Client: The target is a bacterial YchJ-like middle NTF2-like domain-containing protein.

Target sequence: MSGQRRAGTAEALMRSRFTAFALGDRDHLLASWHPRTRPESLDLDDGLQWYRLDVEEISGGSPFDTTGEVTFTAYYRTGAARGTLHECSRFERYDGRWVYVDGVVS

Starting minibinder sequence: QRSKYDEAQEAFIMAYLDVKDEYKKFKKNSGDKKAAKALKKALKAFRKALIEFKKALKELGVLSQ

Consultant: All the structures and outcomes here are computed predictions, untested by experiment.

Client: Assess whether leucine in place of the binder's Arg2, tryptophan in place of Tyr5 and valine in place of Asp6 damage binding.

Consultant: They do; predicted binding suffers. Originally, binder Arg2 forms a salt bridge with target Asp54, while binder Tyr5 rests against target Arg15 and binder Asp6 pairs with its charge. The variant has no reliable pose. Removing both charge pairs may be the cost, though the replacements can't be separated.

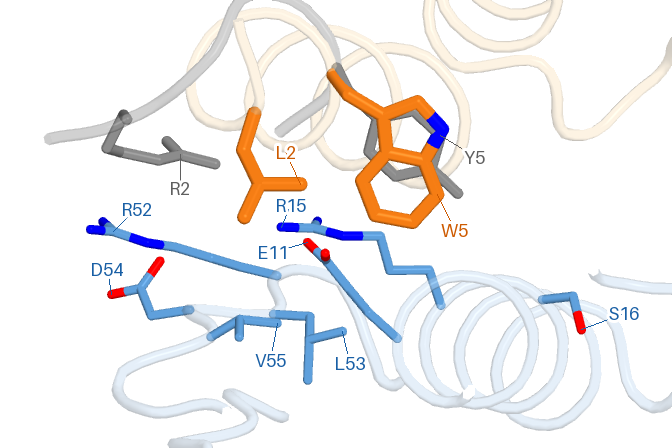
Leucine in place of Arg2 and tryptophan in place of Tyr5 are overlaid on the earlier pose near target Arg15, Arg52 and Asp54, with old side chains gray, new ones orange and target residues blue. Dashes in these pictures mark polar contacts in a single prediction; the text counts only contacts that most of the models share.

Client: Does the variant with methionine in place of Tyr16 and glutamine in place of Ser64 enhance binding?

Consultant: No, it reduces predicted binding. Binder Tyr16 lies against target Leu23, and binder Ser64 against target Thr9. Flexible methionine may cover the leucine less well than a ring, but the variant can't be placed with confidence. The starting design stays.

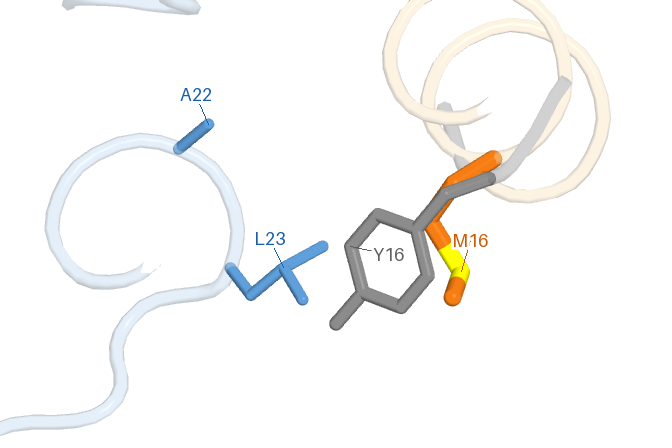
Methionine in place of Tyr16 is shown with target Ala22 and Leu23.

Client: Would the binder bind better or worse with leucine in place of Met14?

Consultant: Better, by prediction. Both side chains reach from the binder's first helix to target Tyr51, so the contacts alone don't explain the gain. Leucine may offer a similar nonpolar surface with less flexibility to lose on binding. This becomes the best design so far.

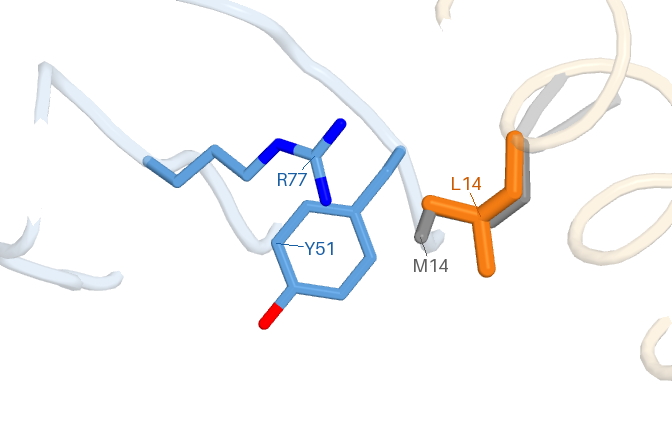
Leucine in place of Met14 is shown with target Tyr51 and Arg77.

Client: How would aspartate in place of Glu10 change that design's engagement with the target?

Consultant: It greatly weakens modelled engagement and is dropped. Binder Glu10, in the first helix, lies along target Arg52. Aspartate keeps the charge but is a carbon shorter and less favorable in helices. No dependable pose emerges, suggesting that charge alone is not enough.

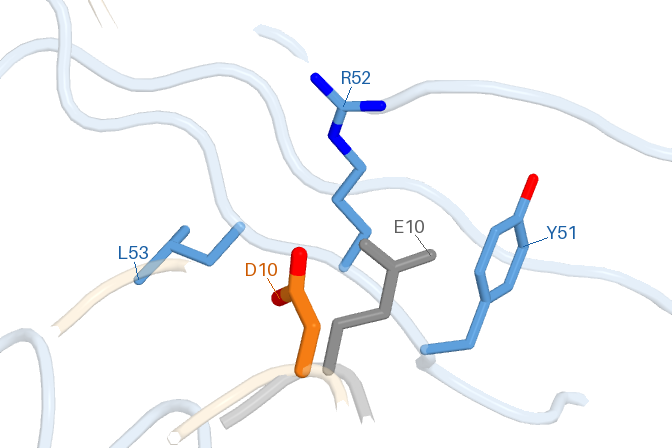
Aspartate in place of Glu10 appears with target Tyr51, Arg52 and Leu53.

Client: Assess whether methionine in place of Arg2, arginine in place of Tyr16 and alanine in place of Ser64 damage binding.

Consultant: They do; predicted binding suffers badly, so none is kept. Binder Tyr16 now both touches target Leu23 and hydrogen-bonds to its backbone, binder Arg2 pairs with target Asp54, and binder Ser64 only grazes target Thr9. A charge beside the nonpolar leucine could contribute, but the new pose is unresolved.

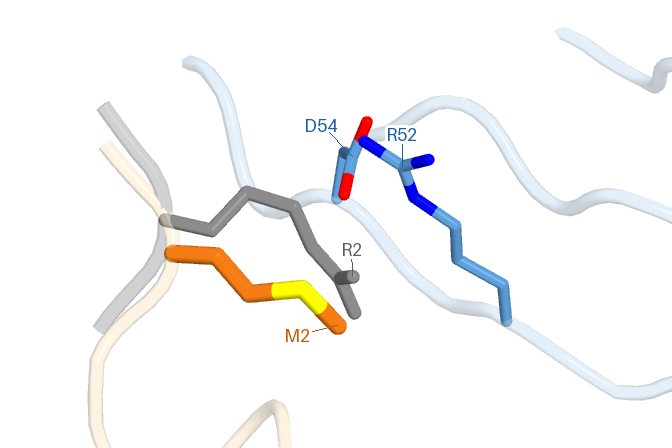
Methionine in place of Arg2 appears with target Arg52 and Asp54.

Client: Does tyrosine in place of Leu14 enhance binding?

Consultant: No, it sharply reduces expected binding. Binder Leu14 fits against target Tyr51, whereas the variant finds no convincing placement. Since leucine and methionine both fare better, the site may lack room for a rigid ring with a polar tip. Leucine stays.

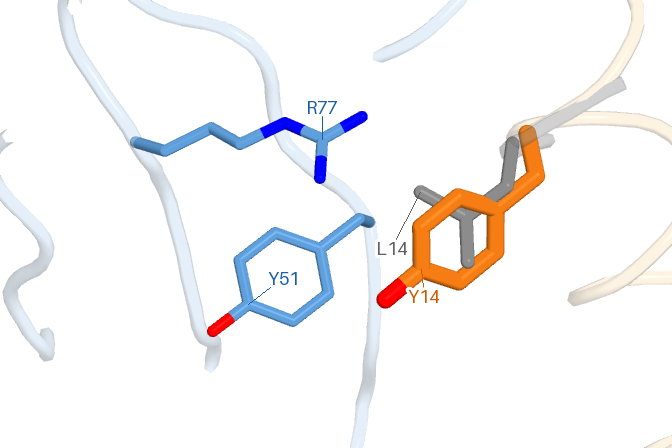
Tyrosine in place of Leu14 is shown with target Tyr51 and Arg77.

Client: Would binding be better or worse with proline in place of Glu10, alanine in place of Phe12 and tyrosine in place of Leu63?

Consultant: Far worse, the predictions say, so all are discarded. Binder Glu10 meets target Arg52, binder Phe12 covers target Leu23, and binder Leu63 has no steady partner. Proline could disrupt the helix and alanine removes nonpolar surface, but the uncertain pose leaves the cause open.

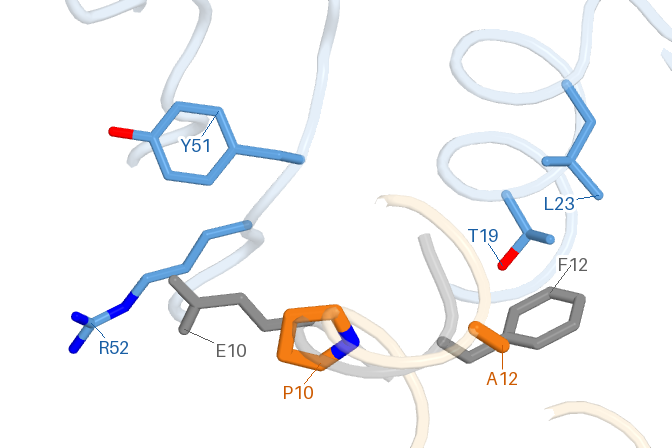
Proline in place of Glu10 and alanine in place of Phe12 appear with target Thr19, Leu23, Tyr51 and Arg52.

Client: How would isoleucine in place of Leu63 change engagement?

Consultant: It leaves predicted engagement about the same. At this position in the binder's tail loop, neither residue makes lasting contact with the target, which probably makes their difference in branching unimportant. Leucine is retained.

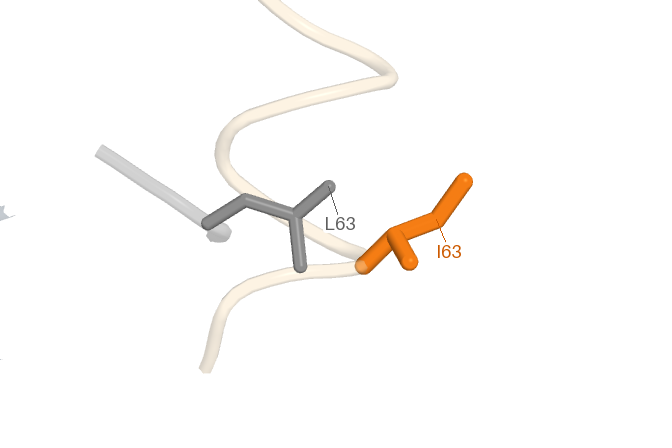
Isoleucine in place of Leu63 is shown with the old binder overlaid on the new pose and no target residue close enough to draw.

Client: Assess whether leucine in place of Ile13 and histidine in place of Leu17 damage binding.

Consultant: They don't; predicted binding improves greatly. Binder Leu13 sits against target Phe18, Ala22 and Tyr51, as isoleucine did. A helical turn along, binder His17 keeps the contact with target Gln49 and adds a hydrogen bond to the backbone of target Trp50, which a leucine side chain cannot make.

The pose also shifts. Target Arg77 gains packing from binder Leu14 and a salt bridge from binder Asp18, and binder Asp21 hydrogen-bonds to target Gln49. Meanwhile, binder Tyr5 and Gln9 let go of target Arg15, and binder Phe12 leaves target Leu23. The new polar contacts plausibly outweigh those losses, though neither replacement can be credited alone. Both enter the best design so far.

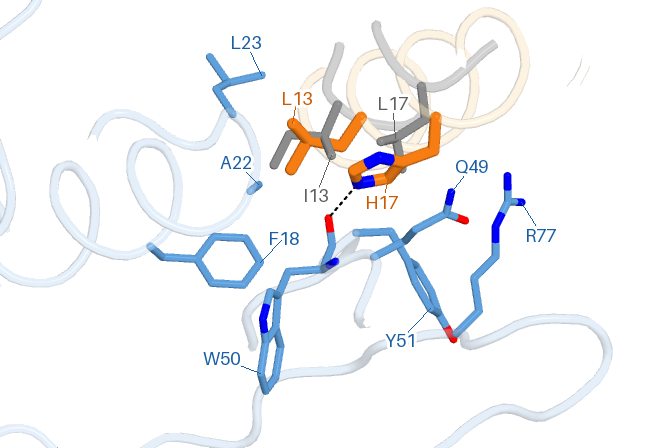
Leucine in place of Ile13 and histidine in place of Leu17 appear with target Phe18, Ala22, Gln49, Trp50 and Tyr51.

Client: Does aspartate in place of Glu10 enhance binding in this new setting?

Consultant: No, it again greatly reduces predicted binding. Binder Glu10 now spans target Tyr51 and Arg52, while aspartate reaches only the arginine. The pose moves, and binder Leu14 and Asp21 lose target Arg77, although binder Arg2 gains a hydrogen bond to the backbone of target Leu53. Glutamate's length seems to matter, and it stays.

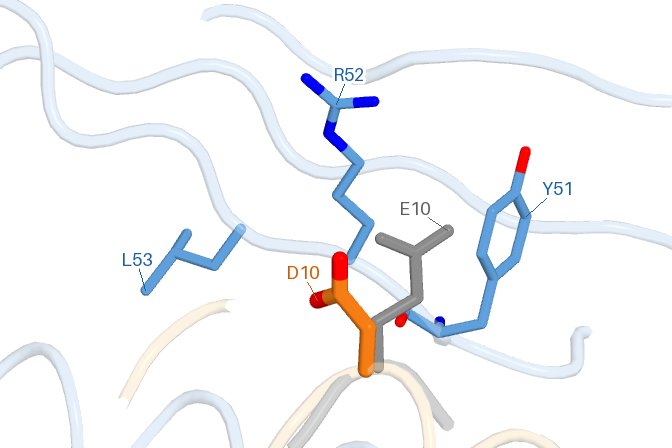
Aspartate in place of Glu10 is shown with target Tyr51, Arg52 and Leu53.

Client: Would binding be better or worse with isoleucine in place of Leu13, glutamate in place of Leu14 and phenylalanine in place of His17?

Consultant: Much worse, as modelled. Binder positions 13 and 14 both lose target Tyr51, and phenylalanine touches target Gln49 but cannot hydrogen-bond to target Trp50. In the shifted pose, binder Glu14 pairs with target Arg77, while binder Asp18 and Asp21 lose their salt bridges to it. That appears a poor trade, even with binder Gln9 and Phe12 recovering earlier contacts. Nothing carries forward.

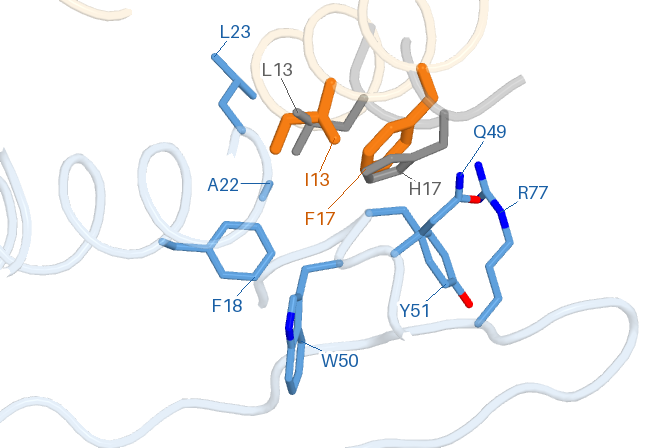
Isoleucine in place of Leu13 and phenylalanine in place of His17 appear with target Phe18, Gln49, Trp50 and Tyr51.

Client: How would glutamine in place of Arg2, tryptophan in place of His17 and valine in place of Asp21 change engagement?

Consultant: They weaken computed engagement severely and are set aside. Binder Trp17 preserves histidine's contacts, including the hydrogen bond. However, binder Gln2 loses target Arg52 and Asp54, and binder Val21 merely brushes target Gln49, giving up the hydrogen bond there and the salt bridge to target Arg77. Lost polar contacts, tryptophan's bulk or both could be responsible.

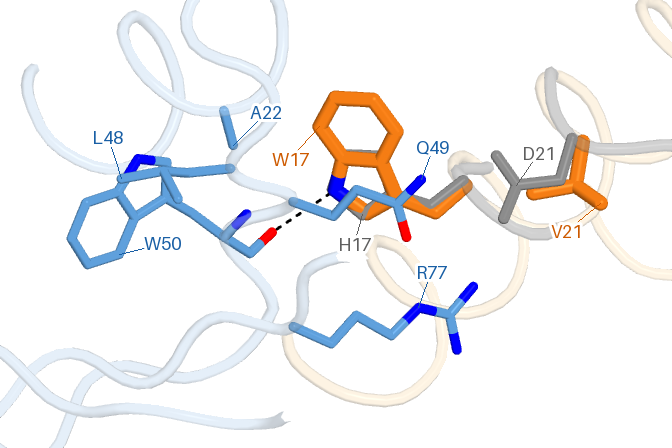
Tryptophan in place of His17 and valine in place of Asp21 appear with target Gln49, Trp50 and Arg77.

Client: Assess whether tyrosine in place of Asp6 and proline in place of Asp21 damage binding.

Consultant: They do; expected binding suffers heavily. Binder Tyr6 exchanges a salt bridge with target Arg15 for a hydrogen bond and packing. Binder Pro21 loses target Gln49 and Arg77, and binder Leu14 also slips off that arginine. Removing both acids may hurt, and proline may distort the helix. Both aspartates remain.

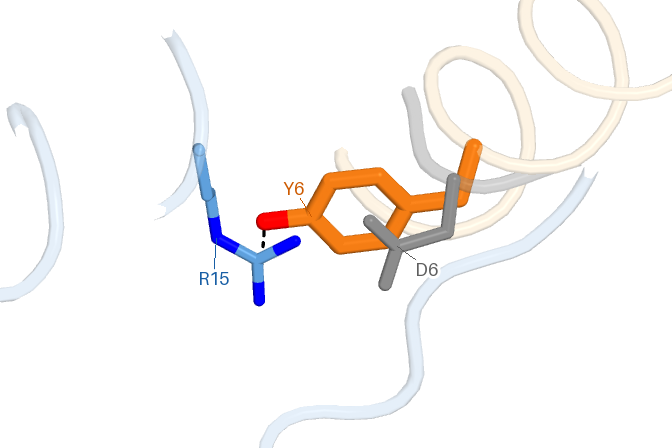
Tyrosine in place of Asp6 is shown with target Arg15.

Client: Does the variant with aspartate in place of Asn29, glutamate in place of Leu57 and proline in place of Leu63 enhance binding?

Consultant: Yes, it enhances predicted binding. Binder Leu63 only skimmed target Arg5, but proline nestles against target Arg5, Ala7 and Ser16, perhaps by stiffening the tail. Binder positions 29, between the helices, and 57, in the second helix, have no steady target contact before or after, though their added negative charge could help near this arginine-rich surface.

Binder Tyr5, Gln9 and Phe12 gain packing, while binder Arg2 loses target Asp54 and binder Leu14 and Asp21 lose target Arg77. The credit can't be divided, and all three replacements join the best design so far.

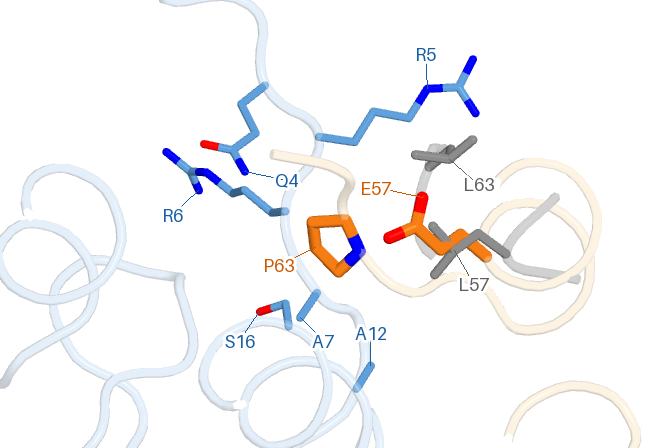
Proline in place of Leu63 and glutamate in place of Leu57 appear with target Arg5, Ala7 and Ser16, the old binder overlaid on the new pose.

Client: Would binding be better or worse with aspartate in place of Glu22?

Consultant: Neither; it is predicted to be similar. Neither acid holds onto the target from this first-helix position. Binder Asp21 regains its salt bridge with target Arg77 and binder Gln65 loses target Asp25, with no evident net effect. Glutamate stays.

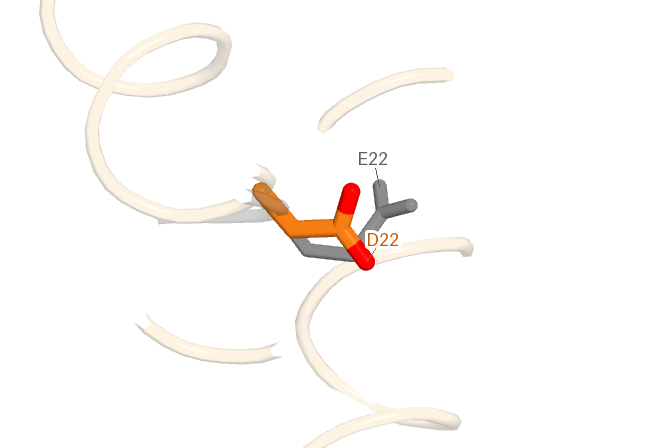
Aspartate in place of Glu22 is shown with no target residue near enough to draw.

Client: How would histidine in place of Arg2, lysine in place of Glu10 and leucine in place of Val62 change engagement?

Consultant: They greatly weaken predicted engagement and are not kept. Binder Arg2 touches target Arg52, binder Glu10 spans target Tyr51 and Arg52, and binder Val62 tucks against target Ala12, Arg15 and Ser16. Lysine might be repelled by target Arg52, and leucine might crowd valine's site, but there is no trustworthy pose to confirm either.

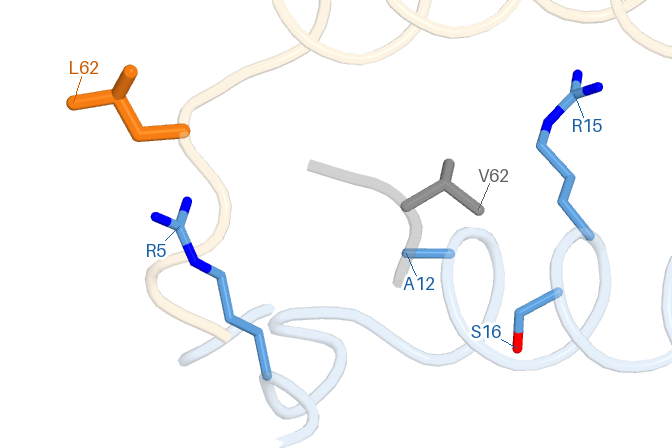
Leucine in place of Val62 is overlaid on the earlier pose near target Ala12, Arg15 and Ser16.

Client: Which design is best overall?

Consultant: The binder carrying Leu13, Leu14, His17, Asp29, Glu57 and Pro63. It is predicted to bind far better than the start, with a confidently modelled interface.

Final sequence: QRSKYDEAQEAFLLAYHDVKDEYKKFKKDSGDKKAAKALKKALKAFRKALIEFKKAEKELGVPSQ

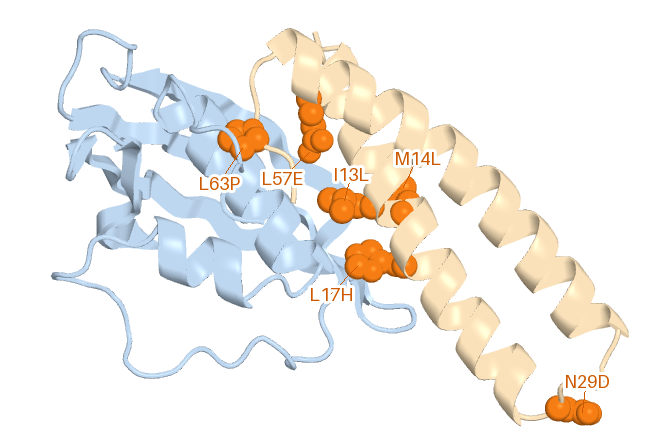
The final complex shows the target in pale blue, the binder in pale orange and side chains that differ from the start as orange spheres.

Client: What does this target want from a binder?

Consultant: The predictions favor a helix with a nonpolar middle and polar flanks. The clearest evidence, from single replacements, supports leucine at binder position 14 against target Tyr51, and glutamate at binder position 10 across target Tyr51 and Arg52.

Combined replacements support binder Leu13 against target Phe18, Ala22 and Tyr51, with binder His17 hydrogen-bonding to the backbone of target Trp50. They also suggest keeping aromatics at binder positions 12 and 16 over target Leu23, and acids at binder positions 6, 18 and 21 facing target Arg15, Arg77 and Gln49. In the binder's tail, compact Val62 and Pro63 extend the interface.

The predictions disfavor shortening binder Glu10 or putting tyrosine at binder position 14. Less directly, they argue against proline within the binding helix, and against giving up the acids or the packing around target Tyr51.